Client: The target is small ribosomal subunit protein uS15c, and its largely helical surface mixes charged side chains with hydrophobic ones. How can a nanobody cover the greasy parts while satisfying the polar groups beside them?

The target sequence is: MIKNLSVRPSLIPREQRGSVESQVCYLTGRIKRLTEHLDLHGRDYSSQRGLWKIVGKRKRLLIYLFKKDRLRYKSLIGQLDMRGPR

The starting nanobody is: QVQLVETGGGLVQAGGSLRLSCAASGNIFSLGTMGWFRQAPGKQRELVAAIDLQGDTNYADSVKGRFTISRDNTKGSVYLQMNSLKPEDTAVYYCAAESPLSVSGEYAYWGRGTQVTVSS

A model of the two together, with the target as the first chain:
């Protein structure tokens, strides 16, 4: 399991921190927090709506990366351990 | 945590119909794409049908036109209407769901399965 959802690209100079990988890692952290929040507060519809929006944004970035650069996509997925059951 | 439980399986004659239901419990508001898989004896588990949050569906070629997947996002439920059943549809059917962290097409939550047996 990735203990820290931040990807090493966030340690790179500012001009690369807006990369698809950095955005996916940021959104992954937010998704995890919101999912844990909803586990405790299941009827918080504002947080539920926010979760759905963030998941959608992350999915679009992953689709873009898959089409643009399969090696970067595979590397990112491996770093985030996104294929494991949760 | 999410738990998935399938119901509606059973024995049916060829040409008949069954409706499978999958009830979700727990953090159901965090579920993504849901789907039905099946595994016949001696075969690998295969995707039968999937439905995303927008209601867009995907079906295995072997079931197109005969099976219909649907979902109720407010209950976290997913259903499979199976018509014109054939002996080849005999299998254990599993309900599955993506978590918010799932990669597209990968499922984190699985039910225990329900047996569907189609006799001649």
């Amino acid at each position: 399991m990735i203990k820290n959802l931040s990807v090493r690209p966030s340690l790179i100079p500012r001009e690369q921190r807006g990369s698809v990988e950095s955005q996916v890692c940021y959104l992954t952290g937010r998704i995890k927090r919101l999912t844990e929040h909803l586990d405790l507060h299941g009827r918080d519809y504002s947080s539920q709506r926010g979760l759905w929006k963030i998941v959608g944004k992350r999915k679009r970035l992953l689709i873009y990366l898959f089409k643009k650069d399969r090696l970067r996509y595979k590397s990112l997925i491996g770093q985030l351990d996104m294929r494991g059951p949760r | 945590q999410v738990q998935l439980v399938e119901t509606g399986g059973g024995l049916v004659q060829a040409g008949g119909s069954l409706r499978l239901s999958c009830a979700a419990s727990g953090n159901i508001f965090s579920l993504g794409t849901m789907g039905w898989f099946r595994q016949a004896p001696g075969k690998q588990r295969e995707l039968v049908a999937a439905i995303d949050l927008q209601g867009d569906t995907n079906y295995a070629d072997s079931v197109k036109g005969r099976f219909t997947i649907s979902r109720d996002n407010t209950k976290g439920s997913v259903y499979l209407q199976m018509n014109s059943l054939k002996p080849e549809d005999t299998a254990v059917y599993y309900c599955a769901a993506e978590s918010p962290l799932s990669v597209s097409g990968e499922y984190a939550y699985w039910g225990r399965g329900t047996q569907v047996t189609v006799s001649s």

Consultant: At the start, CDR1 lies against target Thr35, Asp39 and Gln48, CDR2 against target Trp52, and CDR3 against target Ile31, Arg58 and Ile77. Numbering is sequential along each chain, and replacements are always in the binder. All structures and binding outcomes here are computed estimates, with nothing measured.

Client: Does p.Phe29Arg, in CDR1, improve or worsen predicted binding?

Consultant: Neither; it looks neutral. Phe29 packs against target Gly42 and Gln48. Arginine keeps both, reaches Tyr45 and hydrogen-bonds to the Gly42 backbone, but binder Leu101 leaves target Ile31. Gains and losses may cancel, and the starting design stays.

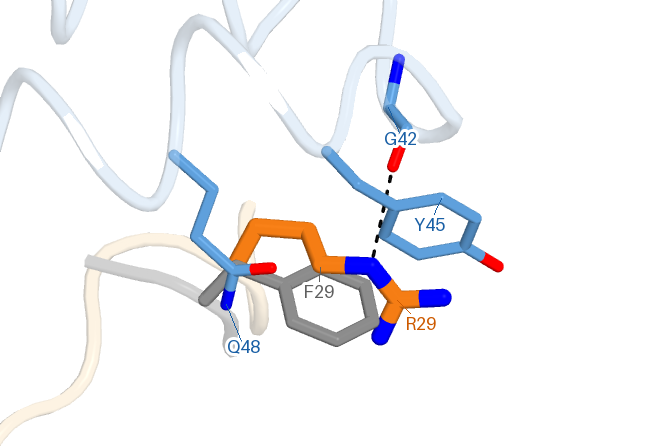
The p.Phe29Arg replacement beside target Gly42, Tyr45 and Gln48, with the old side chain gray, the new one orange and target residues blue. Throughout, dashed lines are the polar contacts of just the one model drawn; the text goes by what most predictions agree on, which may be fewer bonds.

Client: Would swapping the starting design for p.Phe29Tyr improve our hit?

Consultant: Yes, a large predicted improvement, making it the current lead. The ring now lies against target Gly42, Arg43 and Tyr45, and hydrogen-bonds to Arg43. The backbone of binder Ser30 also bonds to target Trp52. A ring with a polar tip seems to suit this partly polar patch.

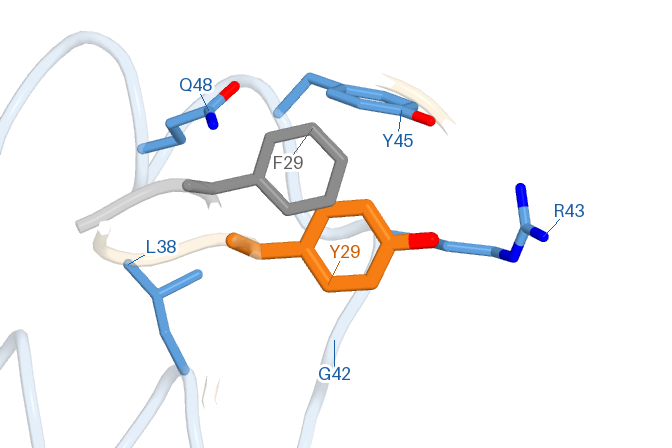
The p.Phe29Tyr replacement near target Gly42, Arg43, Tyr45 and Gln48.

Client: Does the p.Asn27Val mutant lose affinity?

Consultant: Yes, the predicted loss is large. In CDR1, Asn27 hydrogen-bonds to the target backbone at Thr35 and Asp39. Valine still touches Asp39, but its side chain cannot make those bonds. Several CDR3 contacts also vanish, suggesting that the amide helps seat the whole binder.

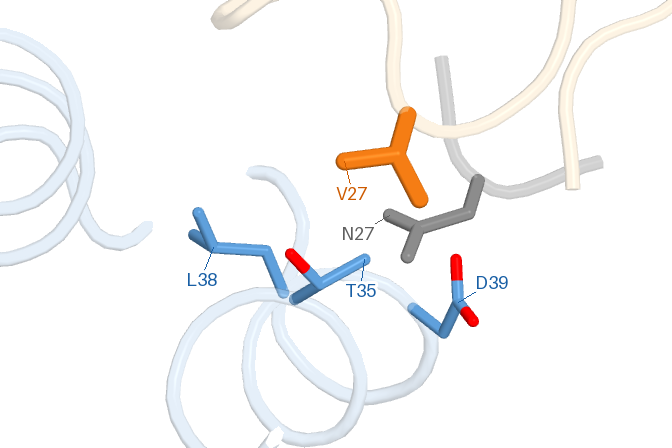
The p.Asn27Val replacement near target Thr35, Leu38 and Asp39.

Client: Is p.Ser99Asn, in CDR3, better or worse for binding?

Consultant: Worse, by prediction. Ser99 only grazes target Trp52, and asparagine finds no lasting partner. The binder shifts: its Tyr29 gains hydrogen bonds, but its Asn27 and Ser30 lose theirs to target Thr35 and Trp52. The effect is probably indirect, through loop shape.

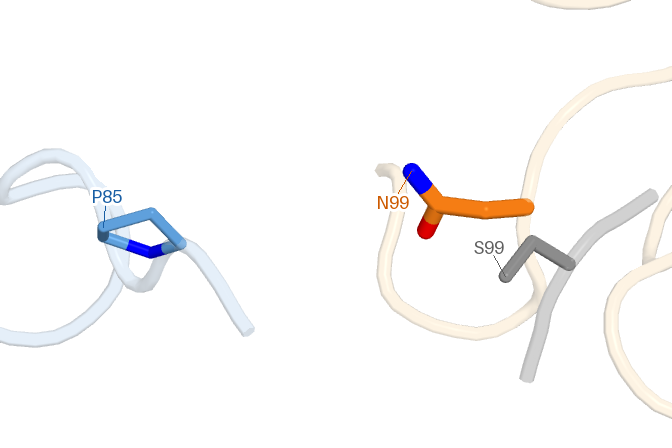
The p.Ser99Asn replacement with target Pro85.

Client: Would p.Leu31Gln improve on the current lead?

Consultant: No, it is a large predicted setback. This CDR1 leucine merely brushes target Gln48 and Trp52, and glutamine brushes only Trp52. Binder Ser30 loses its bond to that tryptophan, but other bonds form, so the contacts hardly explain the drop. Leucine may support the loop itself.

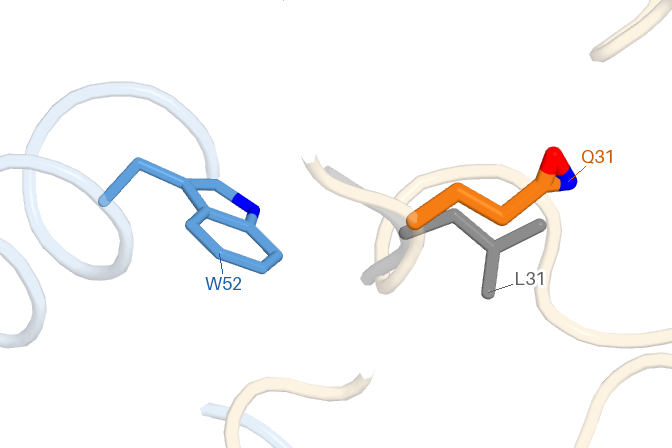
The p.Leu31Gln replacement near target Trp52.

Client: Does p.Gly32Val/p.Pro100Tyr lose affinity?

Consultant: Yes, heavily in the prediction, with no reliable docked arrangement. In the current lead, CDR1 Gly32 skims target Trp52, while CDR3 Pro100 nestles against target Thr35, Leu51 and Trp52. Both replacements add bulk and could crowd the interface, but their effects cannot be separated.

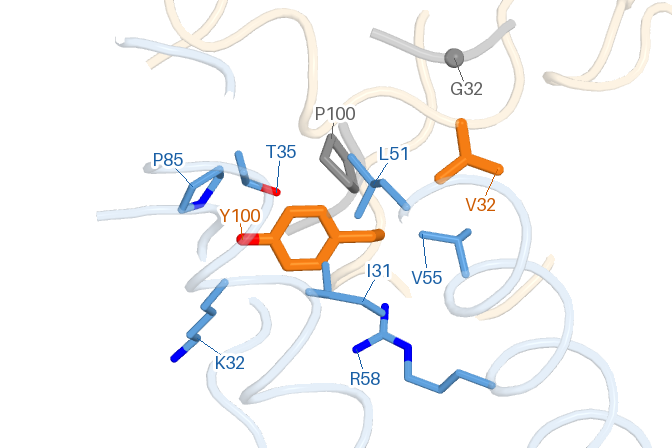
The p.Gly32Val/p.Pro100Tyr mutant near target Ile31, Thr35, Leu51, Val55 and Arg58.

Client: Does p.Gly32Tyr alone help or hurt?

Consultant: It worsens predicted binding sharply, again without a trustworthy pose. Both mutants that put a side chain here fare badly, so space beside target Trp52 may be tight, or the loop may need glycine's backbone freedom.

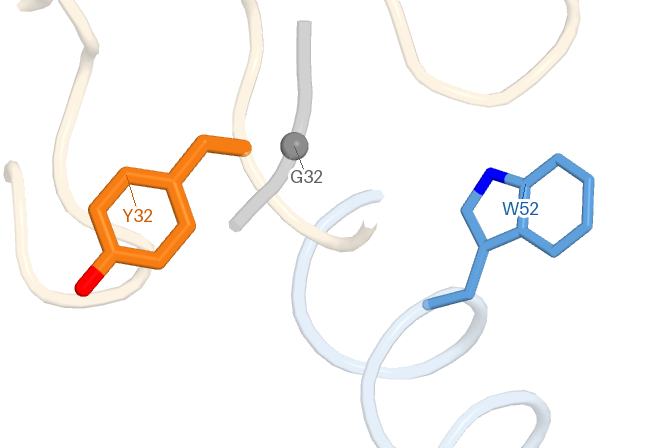
The p.Gly32Tyr replacement near target Trp52.

Client: Would switching to p.Tyr29Asp be an improvement?

Consultant: No, the model shows a major setback. Aspartate still touches target Gly42 but gives up Tyr45 and Arg43, despite the arginine's opposite charge. Binder Asn27 also loses its bond to target Thr35. A short carboxylate probably covers too little of this surface.

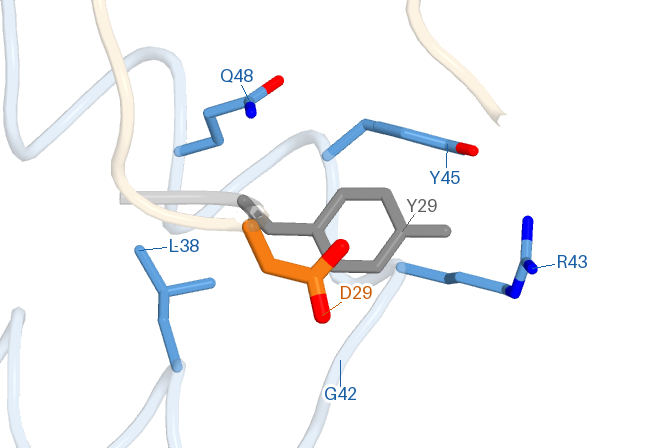
The p.Tyr29Asp replacement near target Gly42, Arg43, Tyr45 and Gln48.

Client: Does p.Tyr29Phe/p.Glu98Gln give up affinity?

Consultant: Yes, predicted affinity falls. Phenylalanine keeps the ring packing but lacks the hydrogen bond to target Arg43. In CDR3, Glu98 rests against target Trp52, whereas glutamine makes no consistent contact. The result fits tyrosine's earlier advantage, though either replacement could contribute.

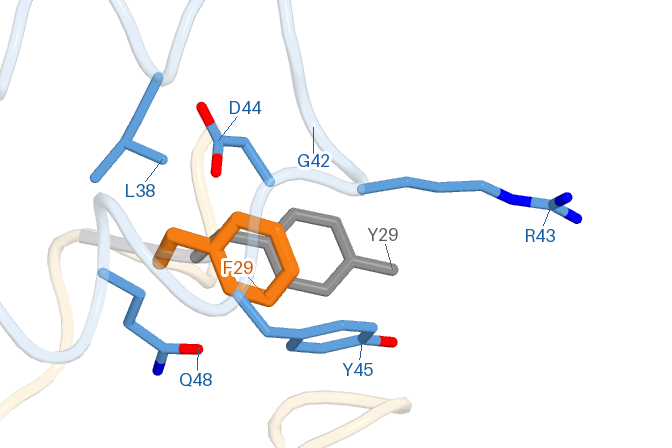
The p.Tyr29Phe replacement near target Gly42, Arg43, Tyr45 and Gln48.

Client: Can you tell me how p.Leu53Ala/p.Tyr109Leu affects binding?

Consultant: It is predicted to worsen it greatly. CDR2 Leu53 leans on target Trp52, and alanine falls short of it. CDR3 position 109 has no stable target contact before or after. Lost hydrophobic packing is a plausible cause, but an indirect effect from position 109 remains possible.

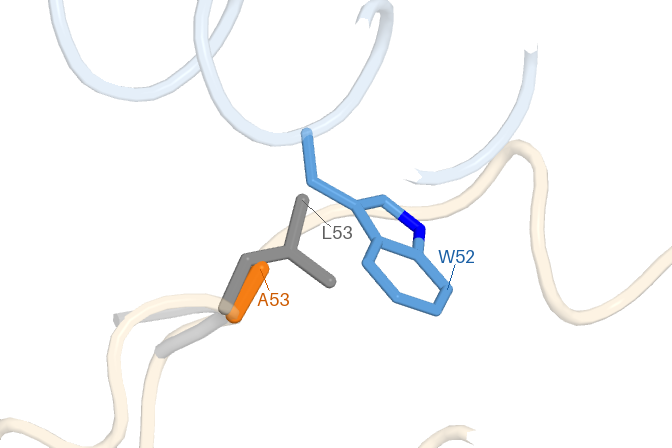
The p.Leu53Ala replacement near target Trp52, with the old binder laid onto the new pose.

Client: Would swapping the current lead for p.Pro100Val improve our hit?

Consultant: Yes, a predicted improvement, and it is carried forward. Valine trades proline's contacts with target Thr35, Leu51 and Trp52 for Ile31 and Val55, keeping the backbone bond to Arg58. The binder shifts, and its Tyr29 now hydrogen-bonds to target Gln48 and the Gly42 backbone. A compact branched side chain seems to fit those aliphatic neighbours, though the repositioning may matter too.

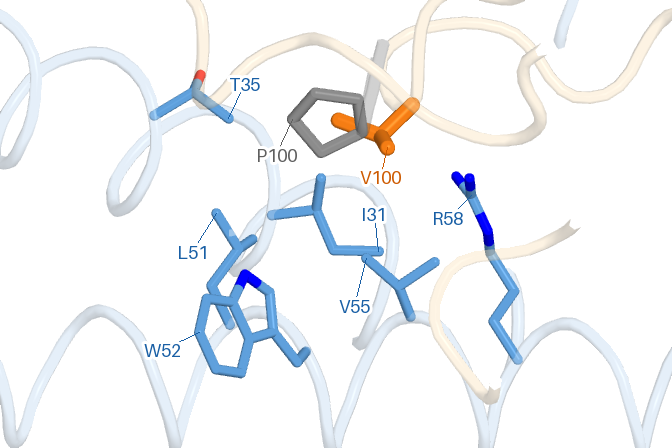
The p.Pro100Val replacement among target Ile31, Thr35, Leu51, Val55 and Arg58.

Client: Does p.Tyr29Asn/p.Val100Glu lose affinity?

Consultant: Yes, a steep predicted loss, and no convincing pose emerges. The mutant removes the ring from target Leu38, Gly42 and Gln48, and puts a charge where valine meets target Ile31 and Val55. Either could be costly.

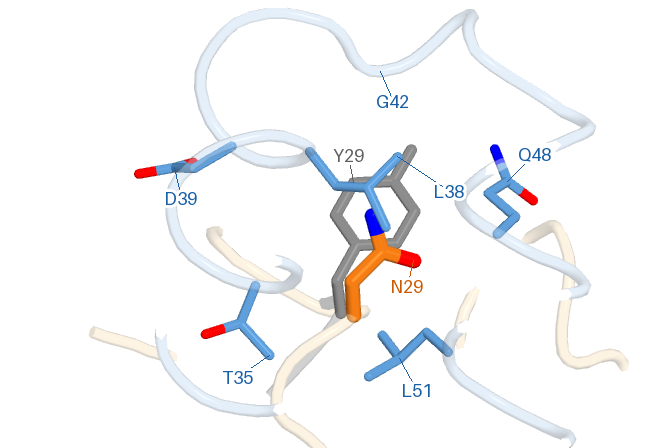
The p.Tyr29Asn replacement near target Leu38, Gly42 and Gln48, with the mutant laid onto the earlier design's pose.

Client: Does p.Leu53Pro improve or worsen things?

Consultant: It worsens predicted binding. Leu53 now spans target Trp52 and Val55, while proline reaches only Trp52. Binder framework residue Thr74 also loses touch with that tryptophan. As with alanine, the shorter side chain probably covers too little.

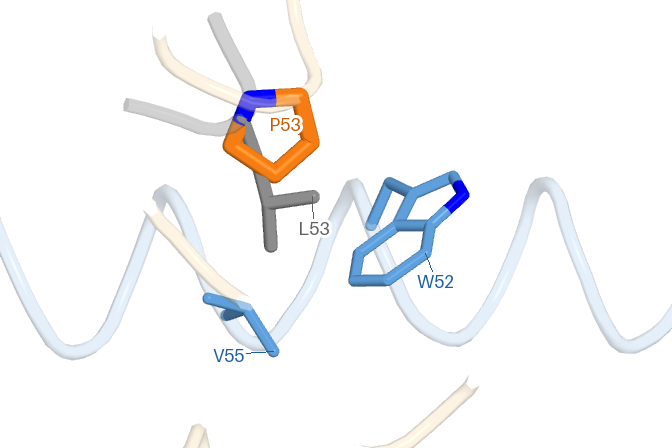
The p.Leu53Pro replacement beside target Trp52 and Val55.

Client: Would p.Tyr29Leu make a better lead?

Consultant: No, it is a severe predicted setback. Leucine keeps packing against target Leu38 and Gln48, but loses Gly42 and the hydrogen bonds to Gly42 and Gln48. Hydrophobicity alone appears insufficient here.

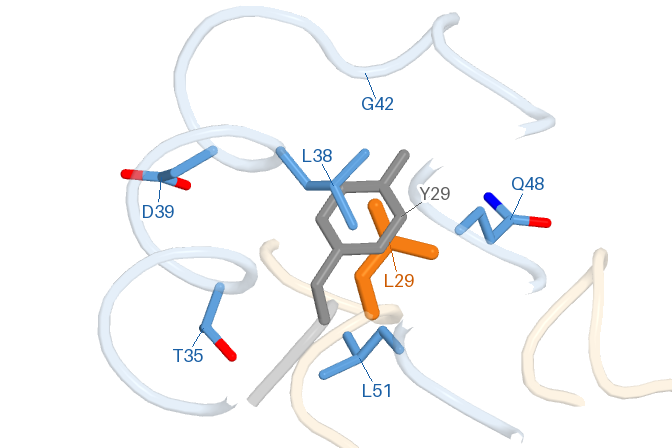
The p.Tyr29Leu replacement near target Leu38, Gly42 and Gln48.

Client: Does p.Ser30Thr, in CDR1, cost affinity?

Consultant: No, it gains predicted affinity and becomes the current lead. Serine scarcely reaches target Thr35, whereas threonine packs against it, presumably thanks to its extra methyl group. That seems to outweigh the loss of the hydrogen bond between binder Tyr29 and target Gln48.

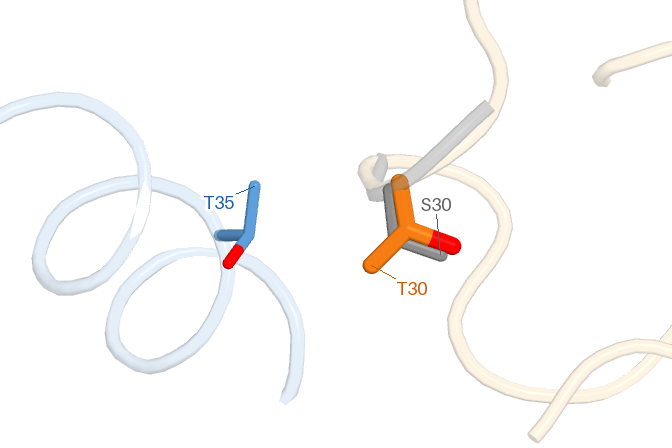
The p.Ser30Thr replacement beside target Thr35.

Client: Is p.Ser104Trp, in CDR3, helpful or harmful?

Consultant: Harmful, in the prediction. Serine only skims target Met82 and Arg83. Tryptophan lies against target Lys59, Ile63, Gly84 and Pro85, and its backbone bonds to that of Arg83. Binder Val103 loses its packing on target Arg58, but the contacts do not clearly explain the decline. Touching more surface need not mean a better fit.

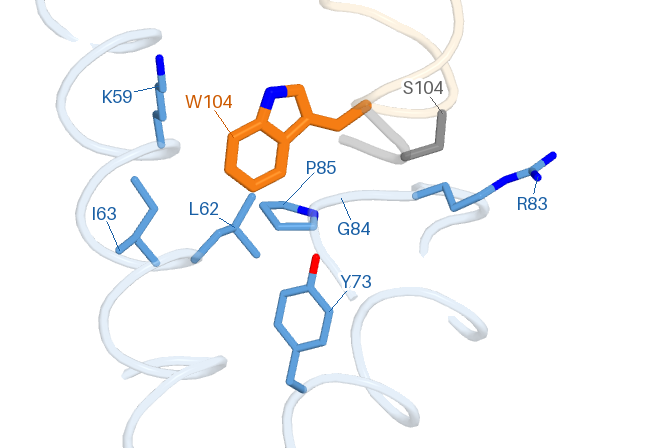
The p.Ser104Trp replacement among target Lys59, Ile63, Arg83, Gly84 and Pro85.

Client: Would moving to p.Tyr29His/p.Leu101Met improve our hit?

Consultant: No, it is predicted to be a lateral change, so the current lead stays. Histidine leaves target Gly42 but hydrogen-bonds to Asp39 and the Thr35 backbone. In CDR3, methionine keeps leucine's contact with target Lys32 and adds Thr35 and Pro85. Binder Asn27, Thr30 and Thr74 lose packing, perhaps offsetting those gains.

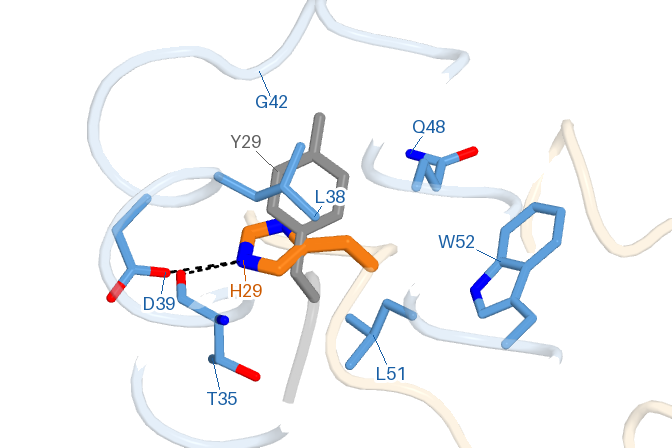
The p.Tyr29His replacement near target Thr35, Leu38, Asp39 and Gln48.

Client: Does p.Tyr29Trp/p.Ser102Leu lose affinity?

Consultant: No, it gains affinity in the model and becomes the current lead. Tryptophan keeps target Leu38, Gly42 and Gln48, trades Asp39 for Thr35 and Trp52, and hydrogen-bonds to the Leu38 backbone. In CDR3, Ser102 hardly meets the target, whereas leucine packs against target Asp81 and bonds through its backbone to Arg58. Binder Val103 and Ser104 also gain hydrogen bonds to Asp81. Both loops look better seated, so neither replacement can take sole credit.

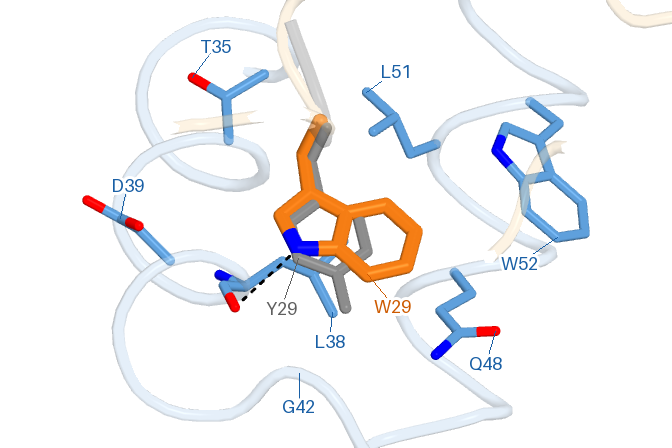
The p.Tyr29Trp replacement among target Thr35, Leu38, Gly42, Gln48 and Trp52.

Client: Does p.Leu102Tyr improve or worsen binding?

Consultant: Neither; the prediction is about level, and leucine stays. Tyrosine preserves the contacts with target Arg58 and Asp81 and extends to Gly84 and Pro85. That extra reach apparently adds little.

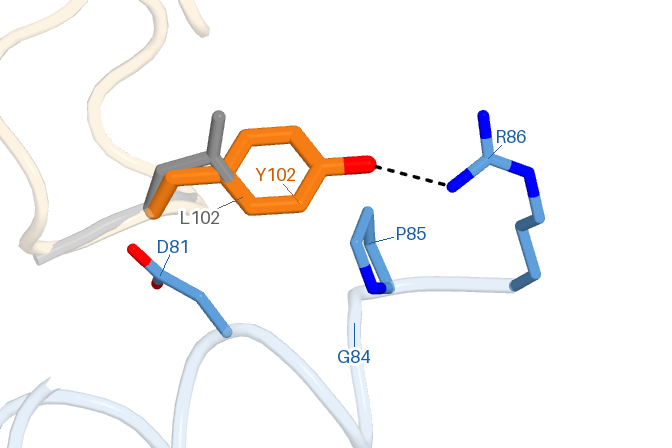
The p.Leu102Tyr replacement near target Asp81, Gly84 and Pro85.

Client: Which design comes out best overall?

Consultant: The one carrying p.Phe29Trp/p.Ser30Thr/p.Pro100Val/p.Ser102Leu. It is predicted to bind far better than the start, with a confidently modelled interface.

Its sequence is: QVQLVETGGGLVQAGGSLRLSCAASGNIWTLGTMGWFRQAPGKQRELVAAIDLQGDTNYADSVKGRFTISRDNTKGSVYLQMNSLKPEDTAVYYCAAESVLLVSGEYAYWGRGTQVTVSS

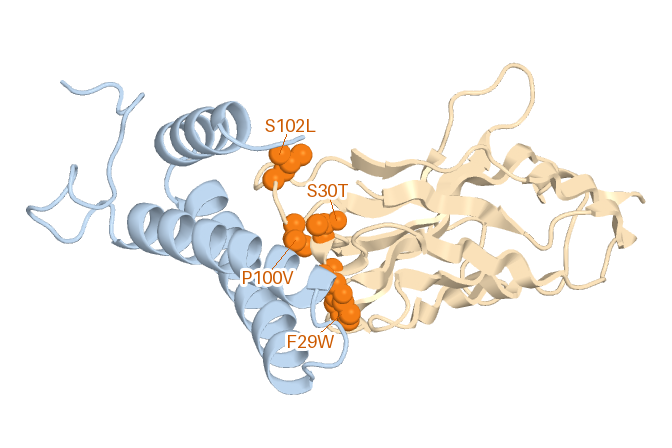
The whole final complex, with the target pale blue, the binder pale orange and side chains that differ from the start as orange spheres.

Client: What does this target want from a binder?

Consultant: In CDR1, the predictions favor Asn27 for hydrogen bonding to the target backbone at Thr35, with Thr30 packing against the same residue. At binder position 29, they favor a large ring that can also hydrogen-bond, tyrosine or tryptophan, over target Leu38, Gly42 and Gln48.

Around target Trp52, Val55 and Ile31, they favor aliphatic side chains: binder Leu53 and the compact Val100. The final model adds a salt bridge from binder Asp52 to target Lys59, and sets binder Val103 against target Leu62, Ile77 and Leu80, though neither position is varied here. The CDR3 backbone bonds to target Arg58 and Asp81, with leucine or tyrosine equally acceptable at binder position 102.

On the binder, the predictions argue against valine at 27, aspartate or leucine at 29, a shorter side chain at 53 and tryptophan at 104. They also favor keeping Leu31, Gly32 and Ser99, which make little contact but may shape the loops. Tyrosine and glutamate at 100 look risky, although each appears only alongside another replacement.